# Side-chain changes in a minibinder against an EexN family lipoprotein

An aspartate, set in a helical surface rich in nonpolar side chains, marked the middle of the binding site on the target, an EexN family lipoprotein from Candidatus Enterovibrio escacola.

Target sequence, possibly one domain of the protein: MFQYLRLLLLAIVLVGCGEATYDVDYYASHDTERLEKLDWCKKSMDRKLLTNCLNALDADTDIKIKKMFGDGFPRT

Starting minibinder: SRKLAERTKKVLEKLLEIAKGHPELSALIRDIIEQGMSFSEAISELKEAKKQGIAPEMVAKMIQILEANDNFLFN

The predicted pose of the binder on its target:
């Protein structure tokens, strides 16, 4: 029956639709939300290429670069 | 797969900015980007550059960043 598959897909879409798209700067300034998002993203290959997941990863990468290279990291 | 290539390029462009004081390393990173190398291919090229003494401390840190992205995306 397609009804149960459609209900499952709707539940997945509603979780995604209930979540705003956040940019790299947002995740860079919100440590708890970035780390929670990254943990969620890595649980499935289907999640890792989602916009919020790539933005969270990009912010995490920028933070690592700043930590490893210090004041040599350009802001602009 | 196209998003993965864009991700690889994006990370390498960040590293290229850091390498601007090192002409030999900058040229290598530009070549890696232009060839469209994967994370694993880029890591291999940087390991060879480190072995040859091209900014080895900086390159070691760049390898760590590339490995973290590769592990996240493929593990």
């Amino acid at each position: 029956m397609f009804q149960y598959l459609r209900l499952l897909l709707l539940a997945i879409v509603l979780v995604g639709c209930g979540e705003a798209t956040y940019d790299v700067d947002y995740y860079a300034s919100h440590d708890t939300e970035r780390l929670e998002k990254l943990d969620w993203c890595k649980k499935s290959m289907d999640r890792k290429l989602l916009t919020n997941c790539l933005n969270a990863l990009d912010a995490d990468t920028d933070i690592k670069i700043k930590k490893m290279f210090g004041d040599g990291f350009p802001r602009t | 797969s196209r998003k993965l290539a864009e991700r690889t390029k994006k990370v390498l462009e960040k590293l290229l900015e850091i390498a601007k004081g090192h002409p030999e390393l900058s040229a290598l990173i530009r070549d890696i980007i232009e060839q469209g190398m994967s994370f694993s291919e880029a890591i291999s090229e940087l390991k060879e550059a480190k072995k040859q003494g091209i900014a080895p401390e900086m390159v070691a840190k760049m390898i760590q960043i590339l490995e973290a992205n590769d592990n996240f995306l493929f593990n």

That aspartate, target Asp58, formed salt bridges with Arg7, Lys10 and Lys14 on binder helix 1, while helix 4 supplied the other side of the interface. Structures and effects on binding were all computed, and none was measured. Each candidate was built from and compared with the running best, initially the starting design; changes were carried forward only where stated.

## 1. p.Lys14Gln and p.Leu73Glu

Binder Lys14 paired with target Asp58 and Asp62 and touched target Ile65; binder Leu73 rested against target Leu57. Together, the changes were predicted to be severely damaging. The candidate could not be placed reliably, leaving its contacts unknown. Removing a positive charge near aspartates and adding a carboxylate beside leucine may both have contributed.

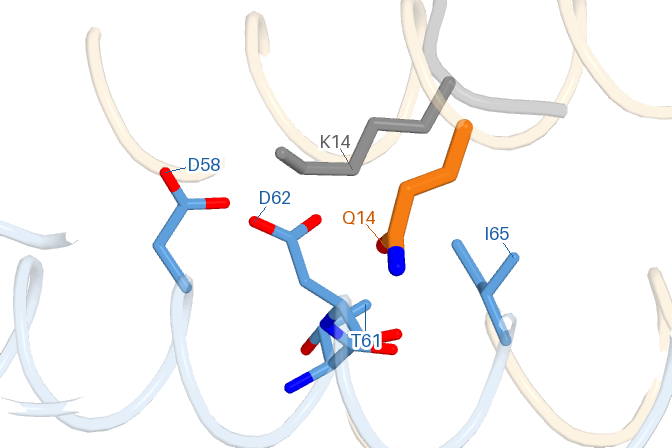
The p.Lys14Gln variant laid onto the earlier pose, with the old side chain gray, the new one orange, and target Asp58, Thr61, Asp62 and Ile65 blue. Only one of the repeated predictions is pictured each time, with dashes for its possible hydrogen bonds; the text counts only contacts that most of the models share.

## 2. p.Lys3Arg

Binder Lys3, early in helix 1, lay against target Leu49 and hydrogen-bonded to its backbone. Arginine was predicted to be neutral. It lost the packing but kept the hydrogen bond, which either long donor could apparently supply.

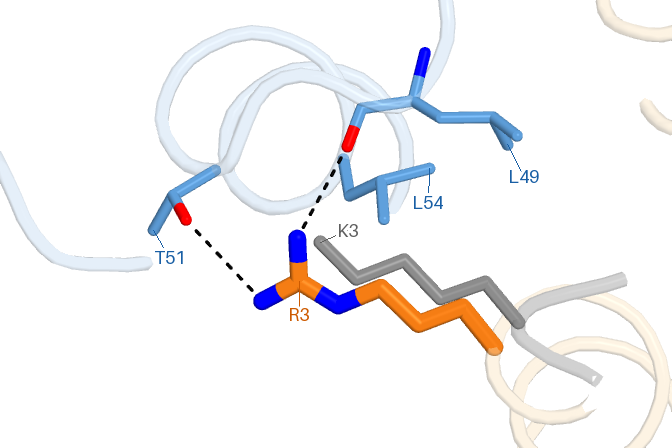
Binder p.Lys3Arg with target Leu49, Thr51 and Leu54.

## 3. p.Ile65Thr and p.Phe72His

Binder Ile65 touched target Ile65, Met68 and Phe69. Binder Phe72 sat among target Leu38, Cys41, Lys42, Lys48 and Leu57, its backbone bonded to Lys48. The calculation disfavored the pair. Threonine reached only target Ile65, and histidine stopped packing against target Cys41 and Lys48. Binder Leu73 gained a hydrogen bond and Lys3 lost its own. Reduced nonpolar contact was a likely cause, although neither change was isolated.

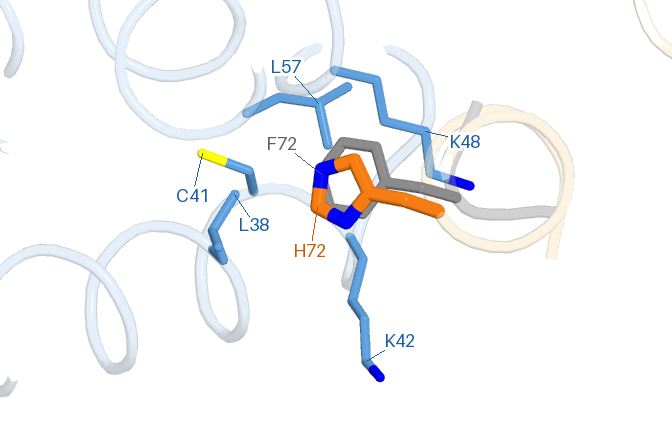
Binder p.Phe72His with target Leu38, Cys41, Lys42, Lys48 and Leu57.

## 4. p.Phe72Ala

This change removed the binder ring lying between target Leu38, Cys41, Lys42, Lys48 and Leu57. It was predicted to be tolerated. Alanine retained the backbone bond to target Lys48 and contact with Leu57, suggesting that the ring's other contacts added little.

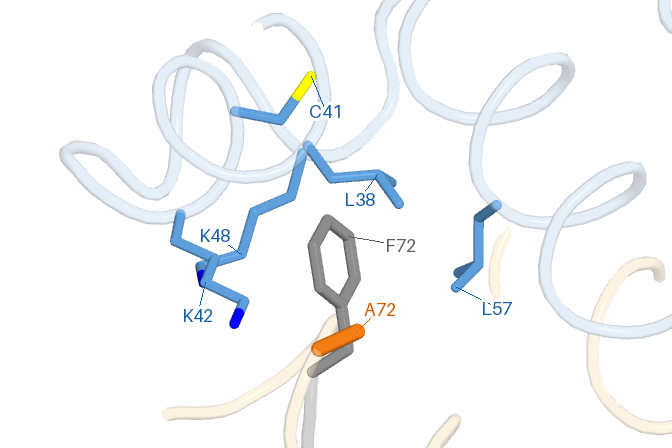
Binder p.Phe72Ala with target Leu38, Cys41, Lys42, Lys48 and Leu57.

## 5. p.Phe72Trp

The same ring, beside target Leu38 and Leu57, was enlarged. The computed effect was neutral. Tryptophan preserved phenylalanine's contacts, and the backbone of binder Leu73 bonded to target Lys48. The site seemed to accommodate bulk without rewarding it.

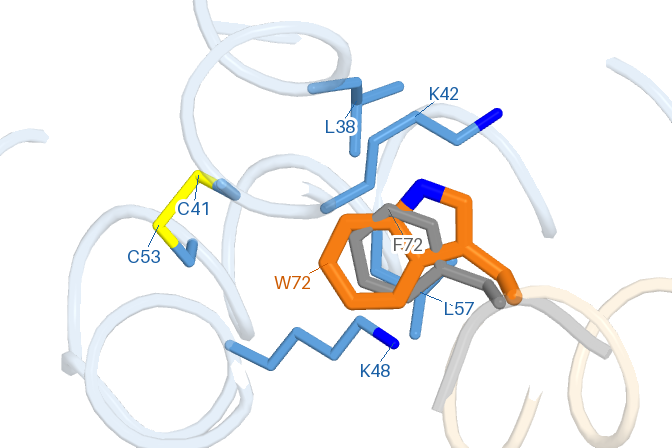
Binder p.Phe72Trp with target Leu38, Cys41, Lys42, Lys48, Cys53 and Leu57.

## 6. p.Ile65Asp

Aspartate replaced the helix 4 isoleucine facing target Ile65, Met68 and Phe69. This candidate was expected to be a weaker binder. Aspartate missed target Phe69, and binder Gln64 left target Met68, although binder Lys14 and Leu15 gained packing. A short, charged side chain probably suited this hydrophobic patch poorly.

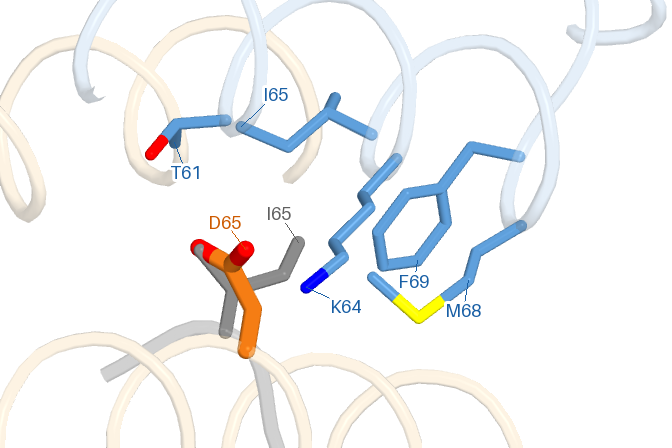
Binder p.Ile65Asp with target Thr61, Lys64, Ile65, Met68 and Phe69.

## 7. p.Met62Leu and p.Leu73Arg

In helix 4, binder Met62 grazed target Phe69, and binder Leu73 met target Leu57. The combination was computed to be unfavorable. Leu62 settled against target Phe69, but Arg73 left Leu57 and only brushed target Met45 and Lys48. Binder Asn71 gained a backbone bond, while Lys3 lost its hydrogen bond and Lys14 its bridge to target Asp58. These losses may have outweighed the gains.

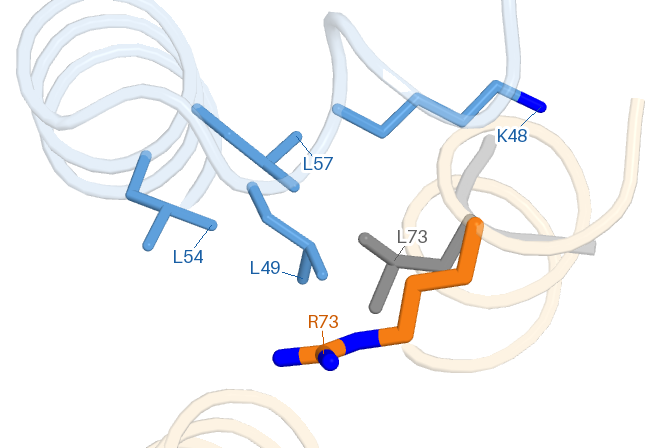
Binder p.Leu73Arg with target Lys48, Leu49, Leu54 and Leu57.

## 8. p.Lys3Arg and p.Ala27Arg

Binder Lys3 engaged target Leu49, whereas Ala27, in binder helix 2, had no consistent partner. The calculation neither favored nor disfavored the pair. Arg3 again bonded to the target backbone and Arg27 stayed off the interface, which probably explained the result.

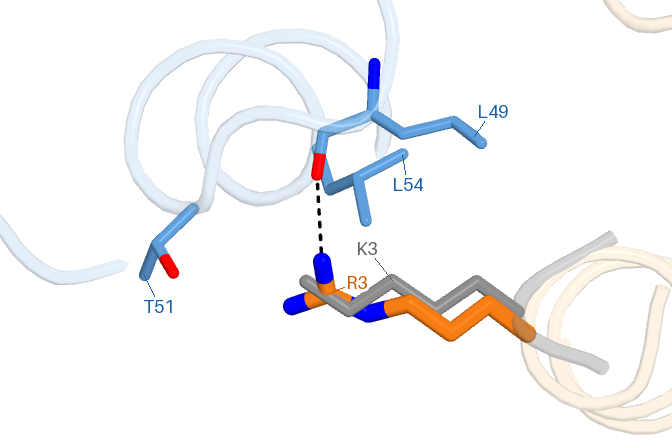
Binder p.Lys3Arg with target Leu49, Thr51 and Leu54.

## 9. p.Ile18Leu and p.Phe72Ala

Ile18, in binder helix 1, touched target Ile65 and Phe69; binder Phe72 occupied the site around target Leu38 and Leu57. These changes were predicted to be tolerated. Leu18 kept isoleucine's partners, as might be expected of its isomer, and Ala72 again held on to target Lys48 and Leu57.

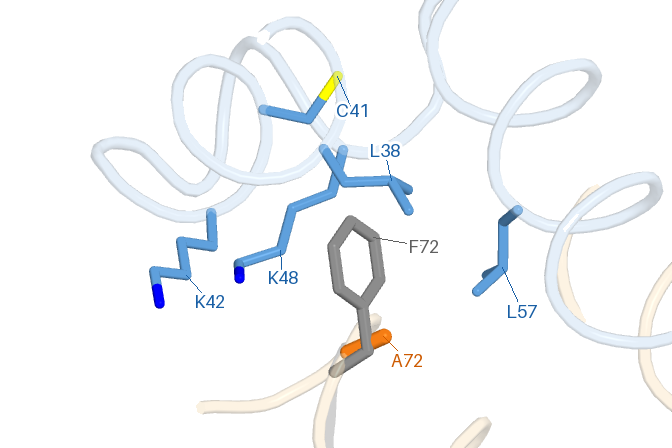
Binder p.Phe72Ala with target Leu38, Cys41, Lys42, Lys48 and Leu57.

## 10. p.Ile18Leu and p.Ile32Gln

Binder Ile18, against target Ile65 and Phe69, was changed alongside Ile32, a helix 2 residue without lasting target contact. The pair was predicted to be advantageous and became the running best. Leu18 touched the same residues and Gln32 acquired no partner, so the contacts did not explain the gain. Neither change could be credited alone.

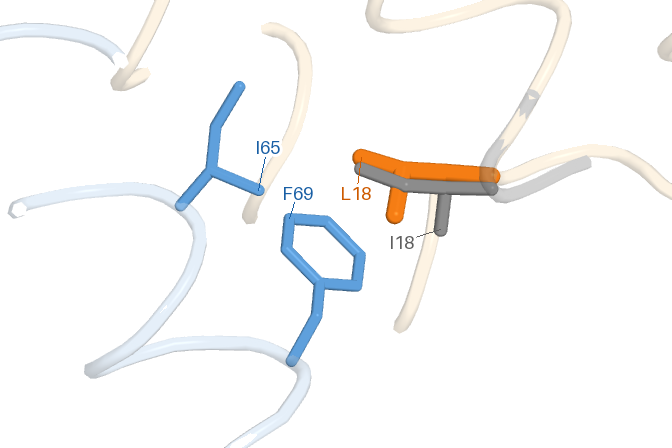
Binder p.Ile18Leu with target Ile65 and Phe69.

## 11. p.Arg7Ile and p.Leu73Ala

Binder Arg7 now lay against target Leu57 and Asp58, with a salt bridge to Asp58 and a hydrogen bond to Thr61. Binder Leu73 also touched target Leu57. The changes were predicted to be deleterious. Ile7 reached only target Leu54, Ala73 offered only a backbone bond to target Lys48, and binder Lys3 lost its hydrogen bond. Uncovering Leu57 and losing polar contacts were both plausible causes.

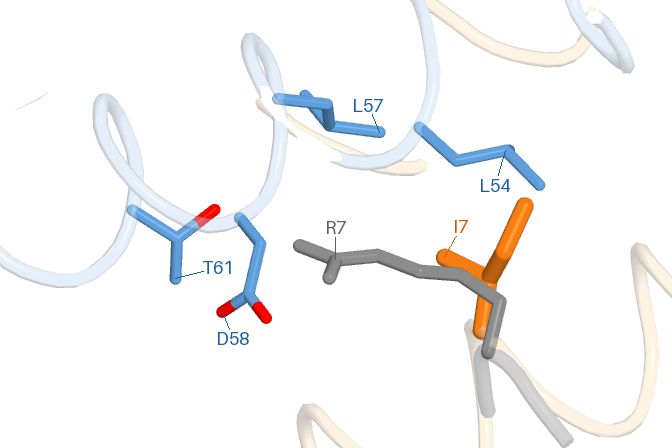
Binder p.Arg7Ile with target Leu54, Leu57, Asp58 and Thr61.

## 12. p.Arg7Tyr

Tyrosine replaced the binder arginine contacting target Leu57, Asp58 and Thr61. The calculation favored this change, and it joined the running best. Tyr7 spanned target Leu54, Leu57 and Asp58 and kept the Thr61 hydrogen bond. Binder Lys3 gained a bond to target Thr51, while binder Phe72 stopped packing against target Lys48. A broad ring with a polar tip apparently more than repaid the lost salt bridge.

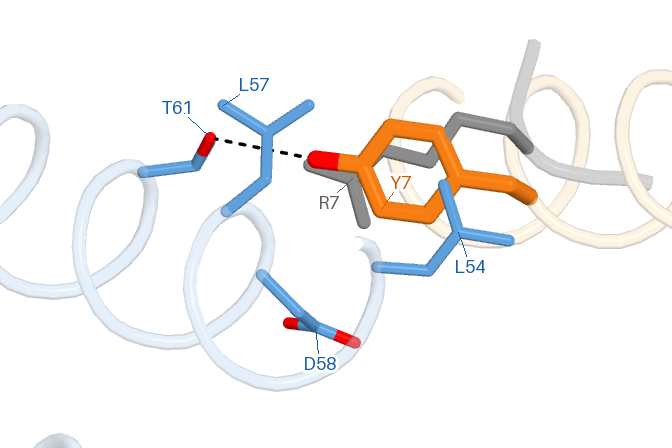
Binder p.Arg7Tyr with target Leu54, Leu57, Asp58 and Thr61.

## 13. p.Asn75Ile

Asn75, the binder's terminal loop residue, only skimmed target Lys48. Isoleucine was predicted to be neutral. Its contact was equally marginal, probably too slight for side-chain chemistry to matter.

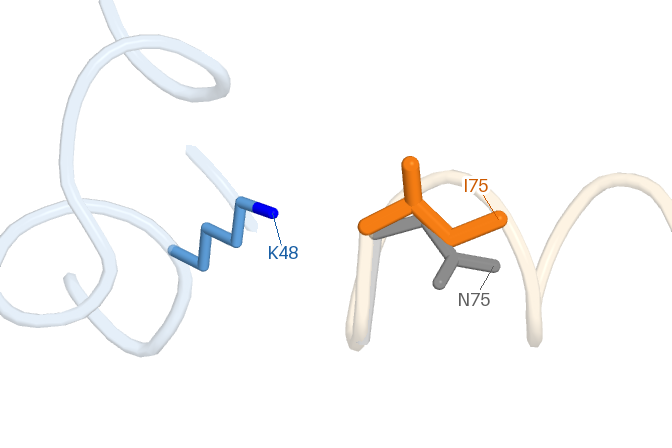
Binder p.Asn75Ile with target Lys48.

## 14. p.Tyr7Glu and p.Leu73Ala

Binder Tyr7 engaged target Leu54, Leu57, Asp58 and Thr61, and binder Leu73 shared Leu57. This candidate was expected to be a much weaker binder. It adopted a different pose, in which neither new residue kept hold of the target. Repulsion between glutamate and target Asp58, compounded by lost packing, was a reasonable but unproven explanation.

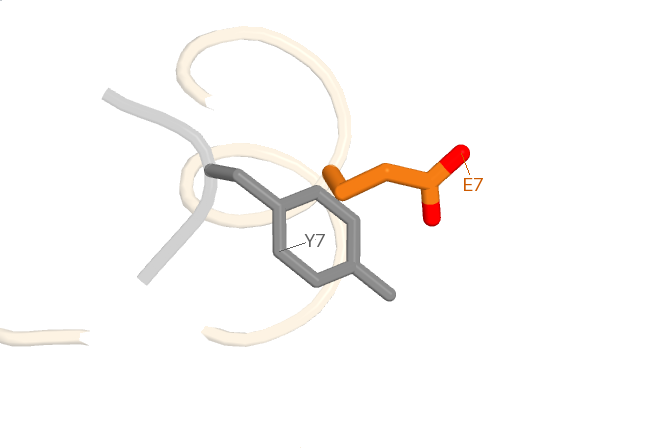
Binder p.Tyr7Glu, with the old binder laid onto the new pose and no target residue close enough to draw.

## 15. p.Leu73Met

Methionine replaced the binder leucine resting on target Leu57. The change was predicted to be tolerated. Met73 instead engaged target Lys48 through packing and a backbone bond. Binder Phe72 and Phe74 gained packing against target Lys48 and Met45, respectively, perhaps offsetting contacts that binder Lys3 and Leu4 lost with target Leu49.

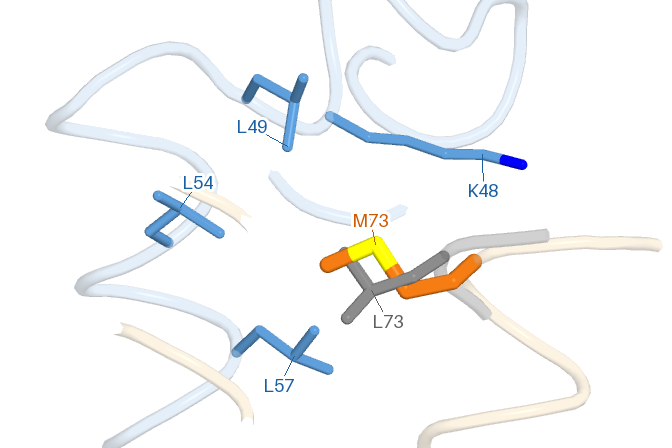
Binder p.Leu73Met with target Lys48, Leu49, Leu54 and Leu57.

## 16. p.Lys61His

Lys61, in binder helix 4, lay along target Met68 and Phe69 and hydrogen-bonded to the Met68 backbone. Histidine was computed to be neutral. It kept the packing without the bond, suggesting that this bond was dispensable.

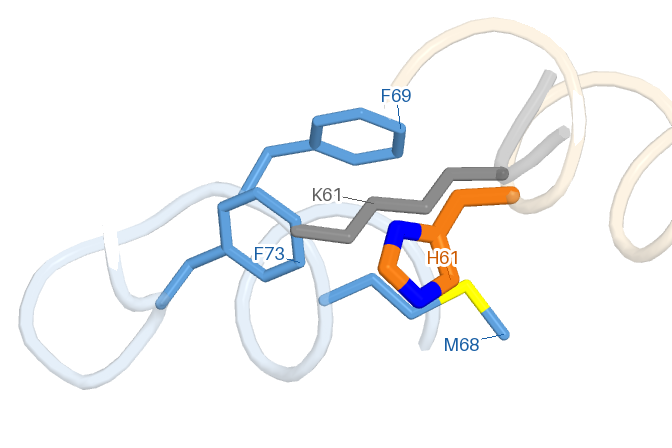
Binder p.Lys61His with target Met68, Phe69 and Phe73.

## What the predictions favored

Candidate 12 was the overall best, carrying p.Arg7Tyr, p.Ile18Leu and p.Ile32Gln. Its interface was modelled with confidence, and it was expected to be a much stronger binder than the starting design.

Final sequence: SRKLAEYTKKVLEKLLELAKGHPELSALIRDQIEQGMSFSEAISELKEAKKQGIAPEMVAKMIQILEANDNFLFN

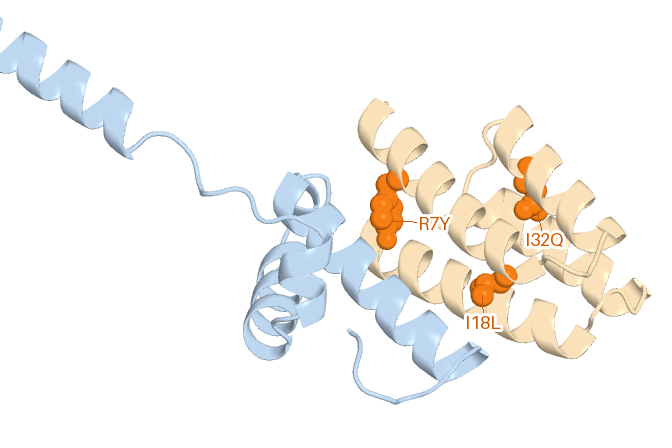
The final complex, with the target pale blue, the binder pale orange and side chains that differ from the start as orange spheres.

At binder position 7, the predictions favored tyrosine, which covered target Leu54 and Leu57 while bonding to Thr61. They also favored nonpolar side chains against the patch around target Ile65, Met68 and Phe69, supplied by binder Ile65 and Leu18, although Leu18 brought a gain only alongside Gln32. Binder Lys14, opposite target Asp58 and Asp62, and leucine or methionine at binder position 73 appeared worth keeping, though the losses at both came from paired changes. Binder positions 3, 61, 72 and 75 were more permissive, with 72 accepting both alanine and tryptophan.

The clearest thing to avoid was aspartate at binder position 65. Paired changes also argued, less directly, against threonine there, glutamate or isoleucine at 7, an uncharged residue at 14, and charged or very small side chains at 73.